Fitting a nanobody to a sialate O-acetylesterase domain

The starting design is a nanobody that finds no well-defined way to sit on its target, a sialate O-acetylesterase domain-containing protein from Pentapetalae. Nothing here is measured in a lab: every structure and every effect on binding is a computer prediction.

Target: MLSTNIISSSLYLIFLLSSHLGHTICQSRSSDKTIILLAGQSNMAGRGGVINDQWDGIVPDDCSPTSSILRLNAKHQWVVATEPLHRDIDTNHTCGVGPAMSLAHAVVRKSFGIAEVGLVPCAVGGTNISHWSRGGHLYNQLVRRAKDSLRDGGTIQALVWYQGESDTLLKQDADSYKRRLLKFYLDFRTDLQSPMLPIIQVCK

Starting nanobody: QVQLVESGGGLVQPGGRLRLSCAASGFTFDGYTMQWYRQSPGTERELVAAISGRRGLTDYGDSVKGRFTISRDNAKTTVYLEMNSLKPEDTATYYCSAGDGREHYWGRGTQVTVSS

The predicted pose of the binder on its target:
Amino acid sequence: MLSTNIISSSLYLIFLLSSHLGHTICQSRSSDKTIILLAGQSNMAGRGGVINDQWDGIVPDDCSPTSSILRLNAKHQWVVATEPLHRDIDTNHTCGVGPAMSLAHAVVRKSFGIAEVGLVPCAVGGTNISHWSRGGHLYNQLVRRAKDSLRDGGTIQALVWYQGESDTLLKQDADSYKRRLLKFYLDFRTDLQSPMLPIIQVCK
Amino acid sequence: QVQLVESGGGLVQPGGRLRLSCAASGFTFDGYTMQWYRQSPGTERELVAAISGRRGLTDYGDSVKGRFTISRDNAKTTVYLEMNSLKPEDTATYYCSAGDGREHYWGRGTQVTVSS
């Protein structure tokens, strides 16, 4: 007879492995939202299908709404995410399809254990990097929306940044862009108390 | 085969109300987010309302918030749009839609006309 302690230790290890495996793998399968902040300008806000300031209303299949993808609306309430995602954020421009719904679908499909993605639209068209300086209106909105996105639980897993097209129109703006962008990232991580926050910078 | 069949459209006076229905078949209704869109001639298609299948979370277009209510009956595989305080600018073809991030289905639409 192997001792009762060996059998008990095996059951305890199975419980710990199941709990740890559940913690590791199921951290992505938690009922808590995987929150993704969306910032930048027109390309992030979405102009897909917009012609002469009118959206054609065509939503590609991989951008269609689903129960597992939510949007923080302008009133800071979680709603089902529907294109155009920035329609109540980038209000001075007609919004269309953007990159974030396709990204969110990919995250849900390809990430074991992610049950729910929460998108936080913050992009505003026609802005350059200087408009995003700490203390400015766009920066303050981004910080406020990020903090309010946590009200019902969840974890901010990334900021997706899609901006720069306005800052390449003049040579002077392009030369200073990288410096201002790195300061923006540092300030934002500091103000969210998230020094290791992943920031995904979309080029092109 | 997927079908989305809208009904309940018609002519109504300003300030009136209508209830649209969309009967769905050919897919697992509970797993789909159901939506209403509308389009007038010469204008863009516009989100009116959406409702998720699992949690019943909703979203509304700004122009209809507070006046329209989306709901669903999963047992009848039907989504509804209650339209109150109707205005001439609500005149449009209303389309039912269902999406799960892979497939996005559309109905043929029902006409709503708000005029005196």

Residues are numbered sequentially along each chain, not by an antibody scheme. Mutations are always in the nanobody, and each variant is built on and compared with the working design, the best so far.

Q: Gly99 to Ser alters CDR3, where the glycine has no assignable contacts. Is this variant predicted to be a poorer binder than the start?

A: No, a better one, and it becomes the working design. Ser99 hydrogen bonds to the backbone of target Pro65, which may give the loop an anchor.

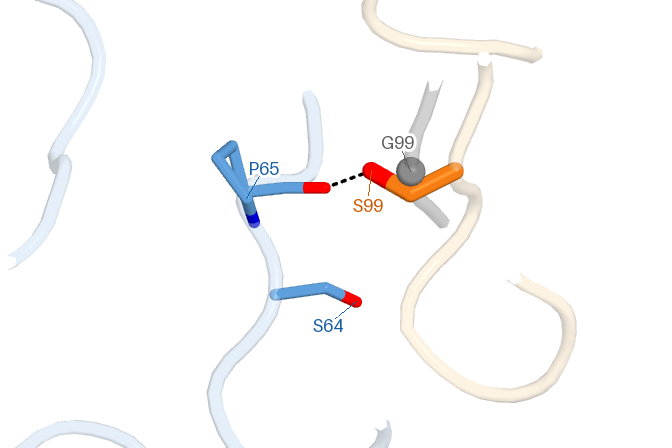
Gly99 to Ser beside target Ser64 and Pro65, with the old side chain gray, the new one orange and target residues blue. Throughout, dashed lines are the polar contacts of just the one model drawn; only those that persist from model to model count as bonds in the text.

Q: His104 in CDR3 rests against target Ser64. Is His104 to Leu positive, negative or null for predicted affinity?

A: Strongly negative, most likely. The nanobody no longer settles into a reliable pose. Leucine may be a poor substitute for a flat, polar ring at this spot.

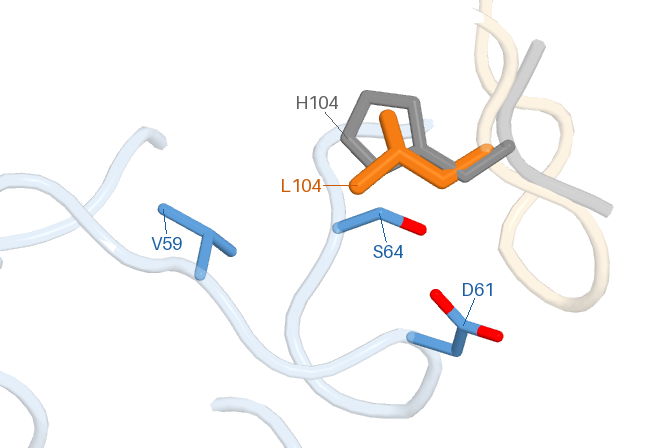
His104 to Leu, with target Val59, Asp61 and Ser64.

Q: Asp100 hydrogen bonds through its backbone to target Thr66. Should we expect Asp100 to Asn to leave binding intact, or change it?

A: Leave it about intact, so the working design stands. Asn100 only grazes that threonine, yet neither the bond nor the negative charge seems essential.

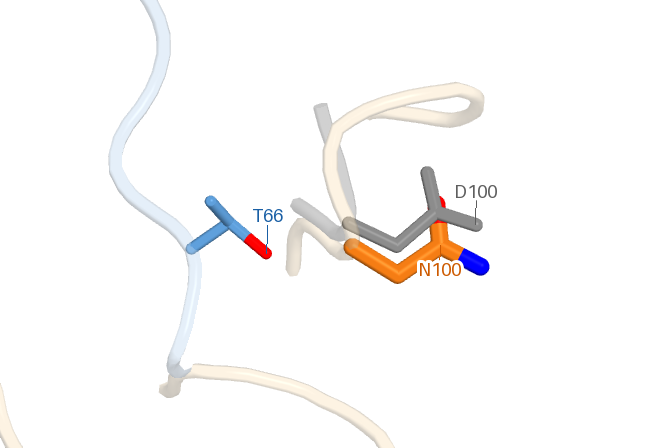
Asp100 to Asn, with target Thr66.

Q: Ser52 in CDR2 lies against target Ser67 and Val80. Does Ser52 to Lys cost us any predicted binding?

A: Yes, a great deal, and the pose becomes uncertain. A long, charged side chain probably cannot fit where serine sits.

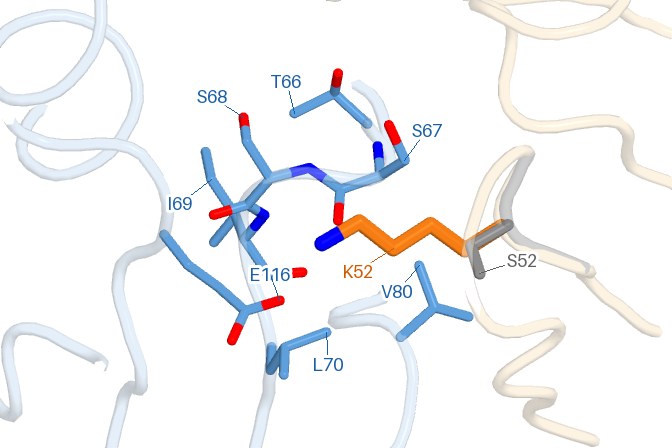
Ser52 to Lys laid onto the earlier design's pose, with target residues including Ser67, Leu70 and Val80.

Q: Asp59 in CDR2 forms salt bridges with target Arg71 and Arg87, hydrogen bonds to Thr82 and touches Val79 and Val80. Gly101 makes a backbone hydrogen bond to target Arg109. Do Asp59 to Gly and Gly101 to Thr together compromise modelled binding?

A: Yes, severely, leaving no dependable pose. Removing an acid held between two arginines is the natural suspect, but the two mutations cannot be judged separately.

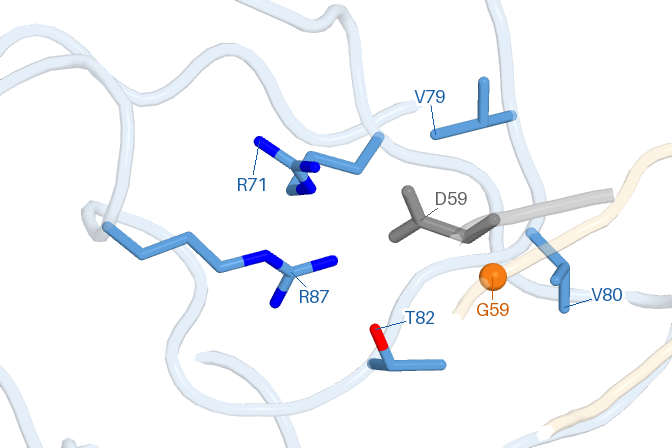
Asp59 to Gly, with target Arg71, Val79, Val80, Thr82 and Arg87.

Q: Ser52 to Thr returns to the serine that touches target Ser67 and Val80. Is predicted binding diminished?

A: Yes, greatly, and again no clear pose emerges. Threonine keeps the hydroxyl and adds only a methyl group. Taken with lysine, this suggests there is very little spare room.

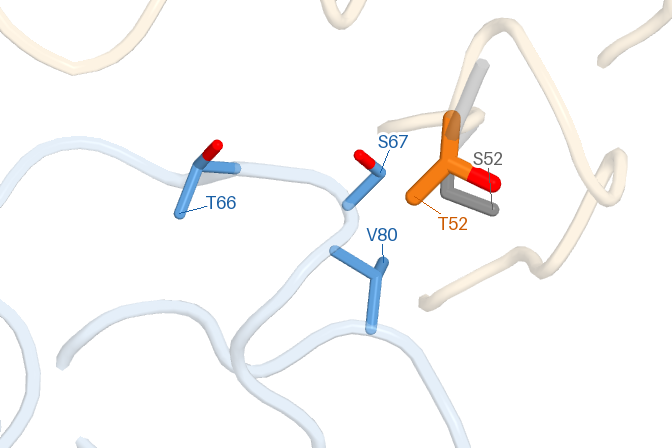
Ser52 to Thr, with target Thr66, Ser67 and Val80.

Q: Ser99 hydrogen bonds to the backbone of target Pro65. Is the Ser99 to Val variant expected to bind more poorly than the working design?

A: Yes, far more poorly, with no settled pose. Valine has no hydroxyl to make that bond, and its branch may crowd the site.

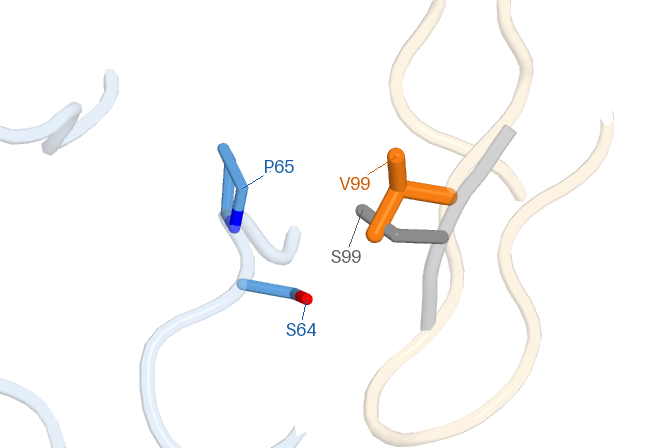
Ser99 to Val, with target Ser64 and Pro65.

Q: Leu57 in CDR2 packs against target Leu70, while Glu103 in CDR3 has no lasting contact. How should we rate Leu57 to Tyr with Glu103 to Gly for predicted affinity?

A: Positive, most likely, and both are carried forward. Tyr57 reaches target Trp78 as well as Leu70, while Gly103 just brushes target Asp61 and Ser64. The backbone of Gly101 gains a bond to target Ser64. Nanobody Ser52 and Asp59 lose touch with target Val80, and nanobody Tyr60 loses a backbone bond to target Arg87. The ring may cover the hydrophobic strands better, or removing an acid near target Asp61 may help.

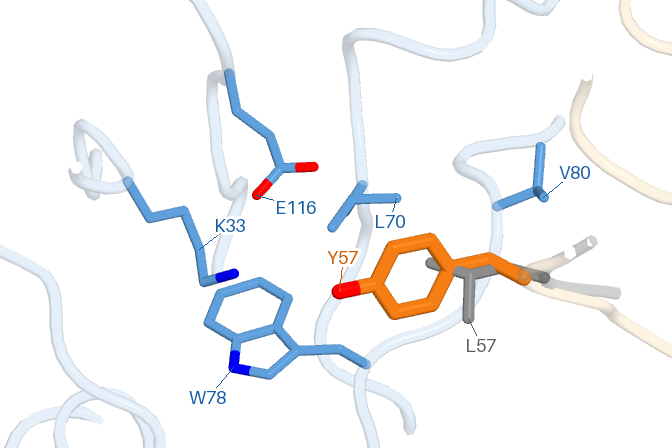
Leu57 to Tyr, with target residues including Leu70, Trp78 and Val80.

Q: Gly101 now offers a backbone hydrogen bond to target Ser64. Should we expect Gly101 to Leu to change binding?

A: Yes, much for the better, and it joins the working design. Leu101 packs against target Thr66 and the helix residues His105, Val108 and Arg109, and its backbone bonds to His105 and Arg109. Nanobody Asp100 picks up a backbone bond to target Ser64. Leucine probably fills a hollow that glycine leaves empty.

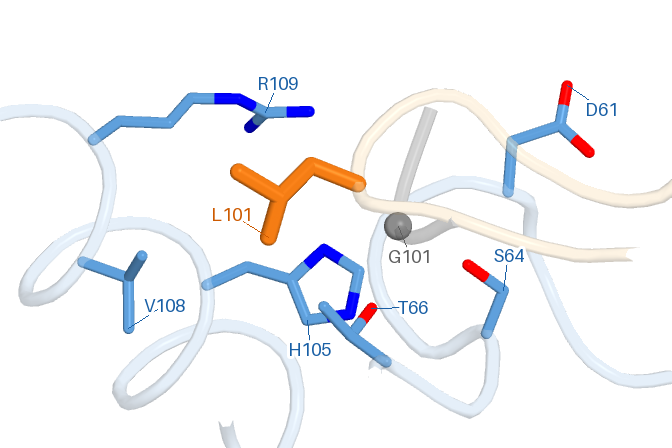
Gly101 to Leu, with target residues including Thr66, His105, Val108 and Arg109.

Q: In CDR1, Gly31 skims target Ser67, while Thr33 packs against target Pro65 and Thr66 and hydrogen bonds to Ser67 and its backbone. Do Gly31 to Asp and Thr33 to Val cost any predicted binding?

A: No, they gain some, and both are kept. Asp31 still hardly touches the target. Val33 gives up the hydrogen bonds but packs against target Pro65, Thr66, Ser67 and Val80. Nanobody Ser52 and Tyr57 also gain contact with that valine, though Asp100 loses its backbone bond to target Thr66. Better nonpolar packing is a plausible cause, but neither mutation is tested alone.

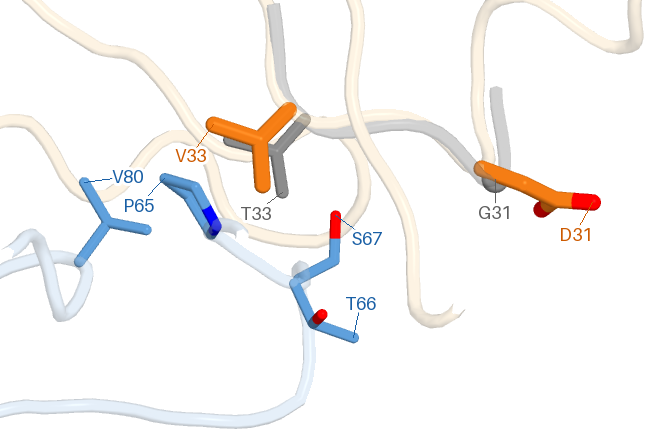
Thr33 to Val and Gly31 to Asp, with target Pro65, Thr66, Ser67 and Val80.

Q: Gly53 makes a backbone hydrogen bond to target Ser67, and Tyr57 covers target Leu70, Trp78, Val79 and Val80. Do Gly53 to Tyr and Tyr57 to Phe compromise binding in the prediction?

A: Yes, they weaken it. Phe57 keeps all four partners, but Tyr53 makes no lasting contact and Ser52 slips off target Val80. Bulk at position 53 may disturb the loop, although the missing hydroxyl at 57 could also matter.

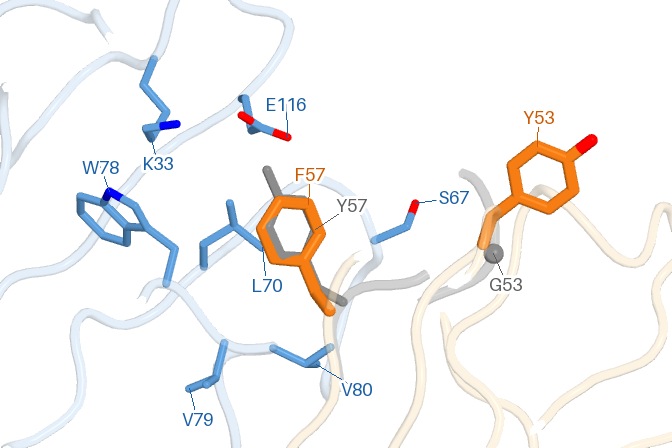
Tyr57 to Phe and Gly53 to Tyr, with target residues including Ser67, Leu70, Trp78 and Val80.

Q: Asp100 bonds through its backbone to target Ser64, and Arg102 lightly touches target Asp61, Ser64 and Arg109. Is computed binding diminished by Asp100 to Ala with Arg102 to Leu?

A: Yes, diminished. Ala100 keeps the backbone bond, while Leu102 has no regular partner. Ser99 stops packing against target Pro65, Leu101 loses its bond to target Arg109, and His104 leaves target Val59. Either mutation might unsettle the shape of CDR3.

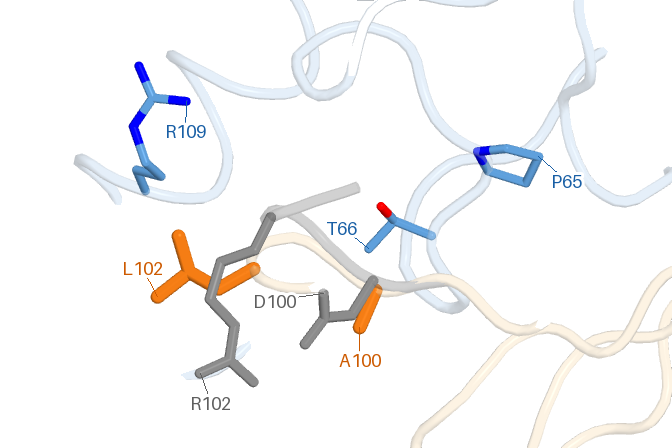
Asp100 to Ala and Arg102 to Leu, with target Pro65, Thr66 and Arg109.

Q: Val33 sits against target Pro65, Thr66, Ser67 and Val80. Does Val33 to Leu give a poorer predicted binder?

A: Yes, a far poorer one. Leu33 keeps those partners and adds a backbone bond to target Ser67, and Tyr57 gains a hydrogen bond to target Lys33. However, nanobody Gln35, Glu44 and Ser52 lose their packing against target Pro65, Asp56 and Val80, respectively. The longer side chain may prop the surfaces apart.

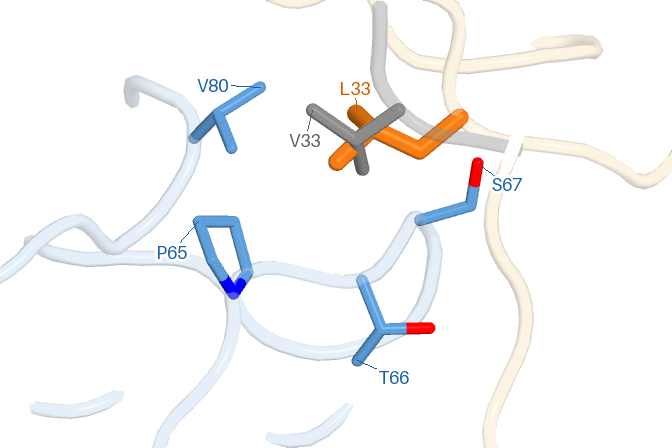
Val33 to Leu, with target Pro65, Thr66, Ser67 and Val80.

Q: Ser99 both packs against target Pro65 and bonds to its backbone. Is Ser99 to Phe positive, negative or null for modelled affinity?

A: Strongly negative, most likely, and the nanobody's placement becomes unreliable. Like valine, phenylalanine lacks the hydroxyl, and its ring is probably much too large.

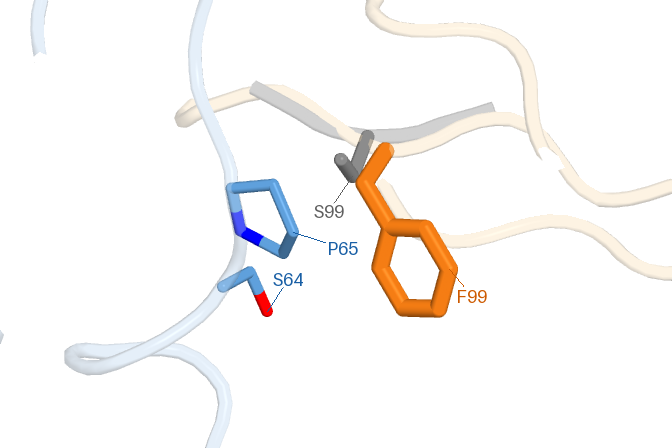
Ser99 to Phe, with target Ser64 and Pro65.

Q: Val33 contacts target Pro65, Thr66, Ser67 and Val80. Arg55 in CDR2 forms a salt bridge with target Glu116 but lies near the positive charge of target Lys33. Should we expect Val33 to Asn with Arg55 to Gln to leave binding intact?

A: No, expect it to change much for the worse. Asn33 stays against target Pro65 and Thr66 and bonds to the backbone of Thr66 and Ser67, but loses Val80. Gln55 trades the salt bridge for a hydrogen bond. Nanobody Ser52 and Gly53 also lose their grip on the target. The new polar bonds apparently cannot repay these losses, though each mutation's share is unknown.

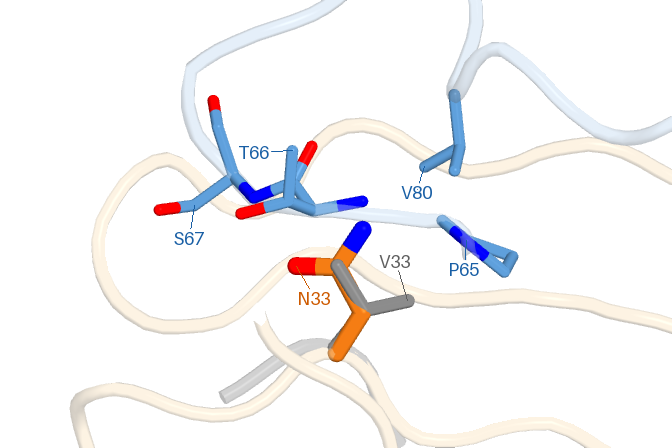
Val33 to Asn, with target Pro65, Thr66, Ser67 and Val80.

Q: Ser99 holds target Pro65 by packing and a hydrogen bond, and the backbone of Asp100 bonds to target Ser64. Do Ser99 to Gly and Asp100 to Ser cost any predicted binding?

A: Yes, a lot. Gly99 makes only glancing contact with target Pro65 and Thr66, although Ser100 keeps the bond to target Ser64 and adds a backbone bond with Pro65. Losing the hydroxyl at 99 is the likelier cause, given the earlier variants there, but position 100 may contribute.

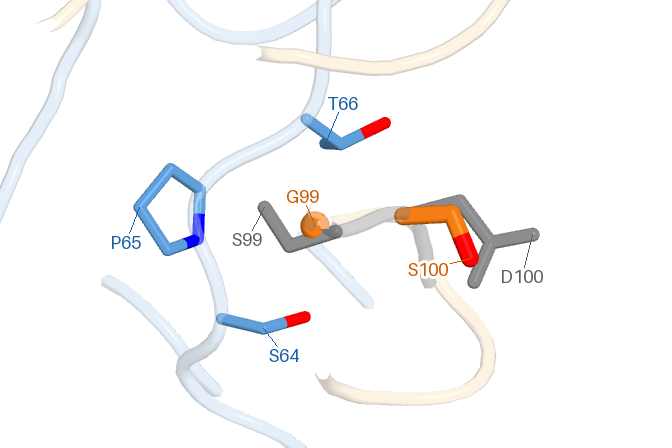
Asp100 to Ser and Ser99 to Gly, with target Ser64, Pro65 and Thr66.

The best design overall combines Gly31 to Asp, Thr33 to Val, Leu57 to Tyr, Gly99 to Ser, Gly101 to Leu and Glu103 to Gly. It has a well-defined pose and is predicted to bind far better than the start.

Final nanobody: QVQLVESGGGLVQPGGRLRLSCAASGFTFDDYVMQWYRQSPGTERELVAAISGRRGYTDYGDSVKGRFTISRDNAKTTVYLEMNSLKPEDTATYYCSASDLRGHYWGRGTQVTVSS

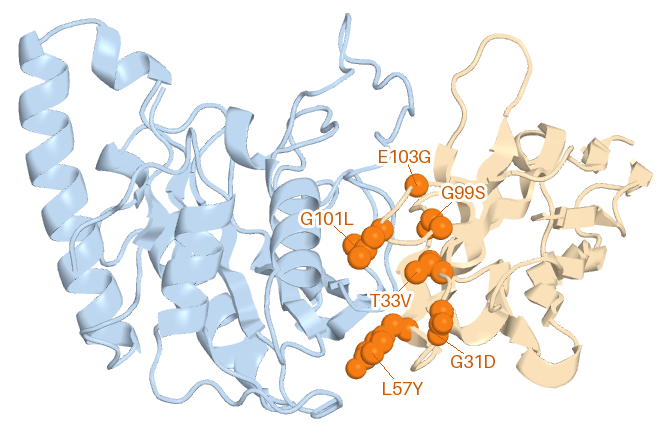
The whole final complex, with the target pale blue, the nanobody pale orange and side chains that differ from the start as orange spheres.

What does this target want from a binder? Along its loop from Ser64 to Ser67, the predictions favor small, closely fitting nanobody residues: serine at 99 to bond to the backbone, a compact valine at 33, serine at 52 and probably glycine at 53, with histidine kept at 104. Against the target helix carrying His105, Val108 and Arg109, they favor leucine at 101.

On the strands, the favored design lays an aromatic ring at 57 over target Leu70 and Trp78. It also keeps Asp59 paired with target Arg71 and Arg87, and Arg55 with target Glu116, though these positions are only ever changed alongside others.

The predictions argue against extra bulk at 33, 52 and 99, against losing the hydroxyl at 99, and against assuming that an added hydrogen bond is worth the packing it displaces.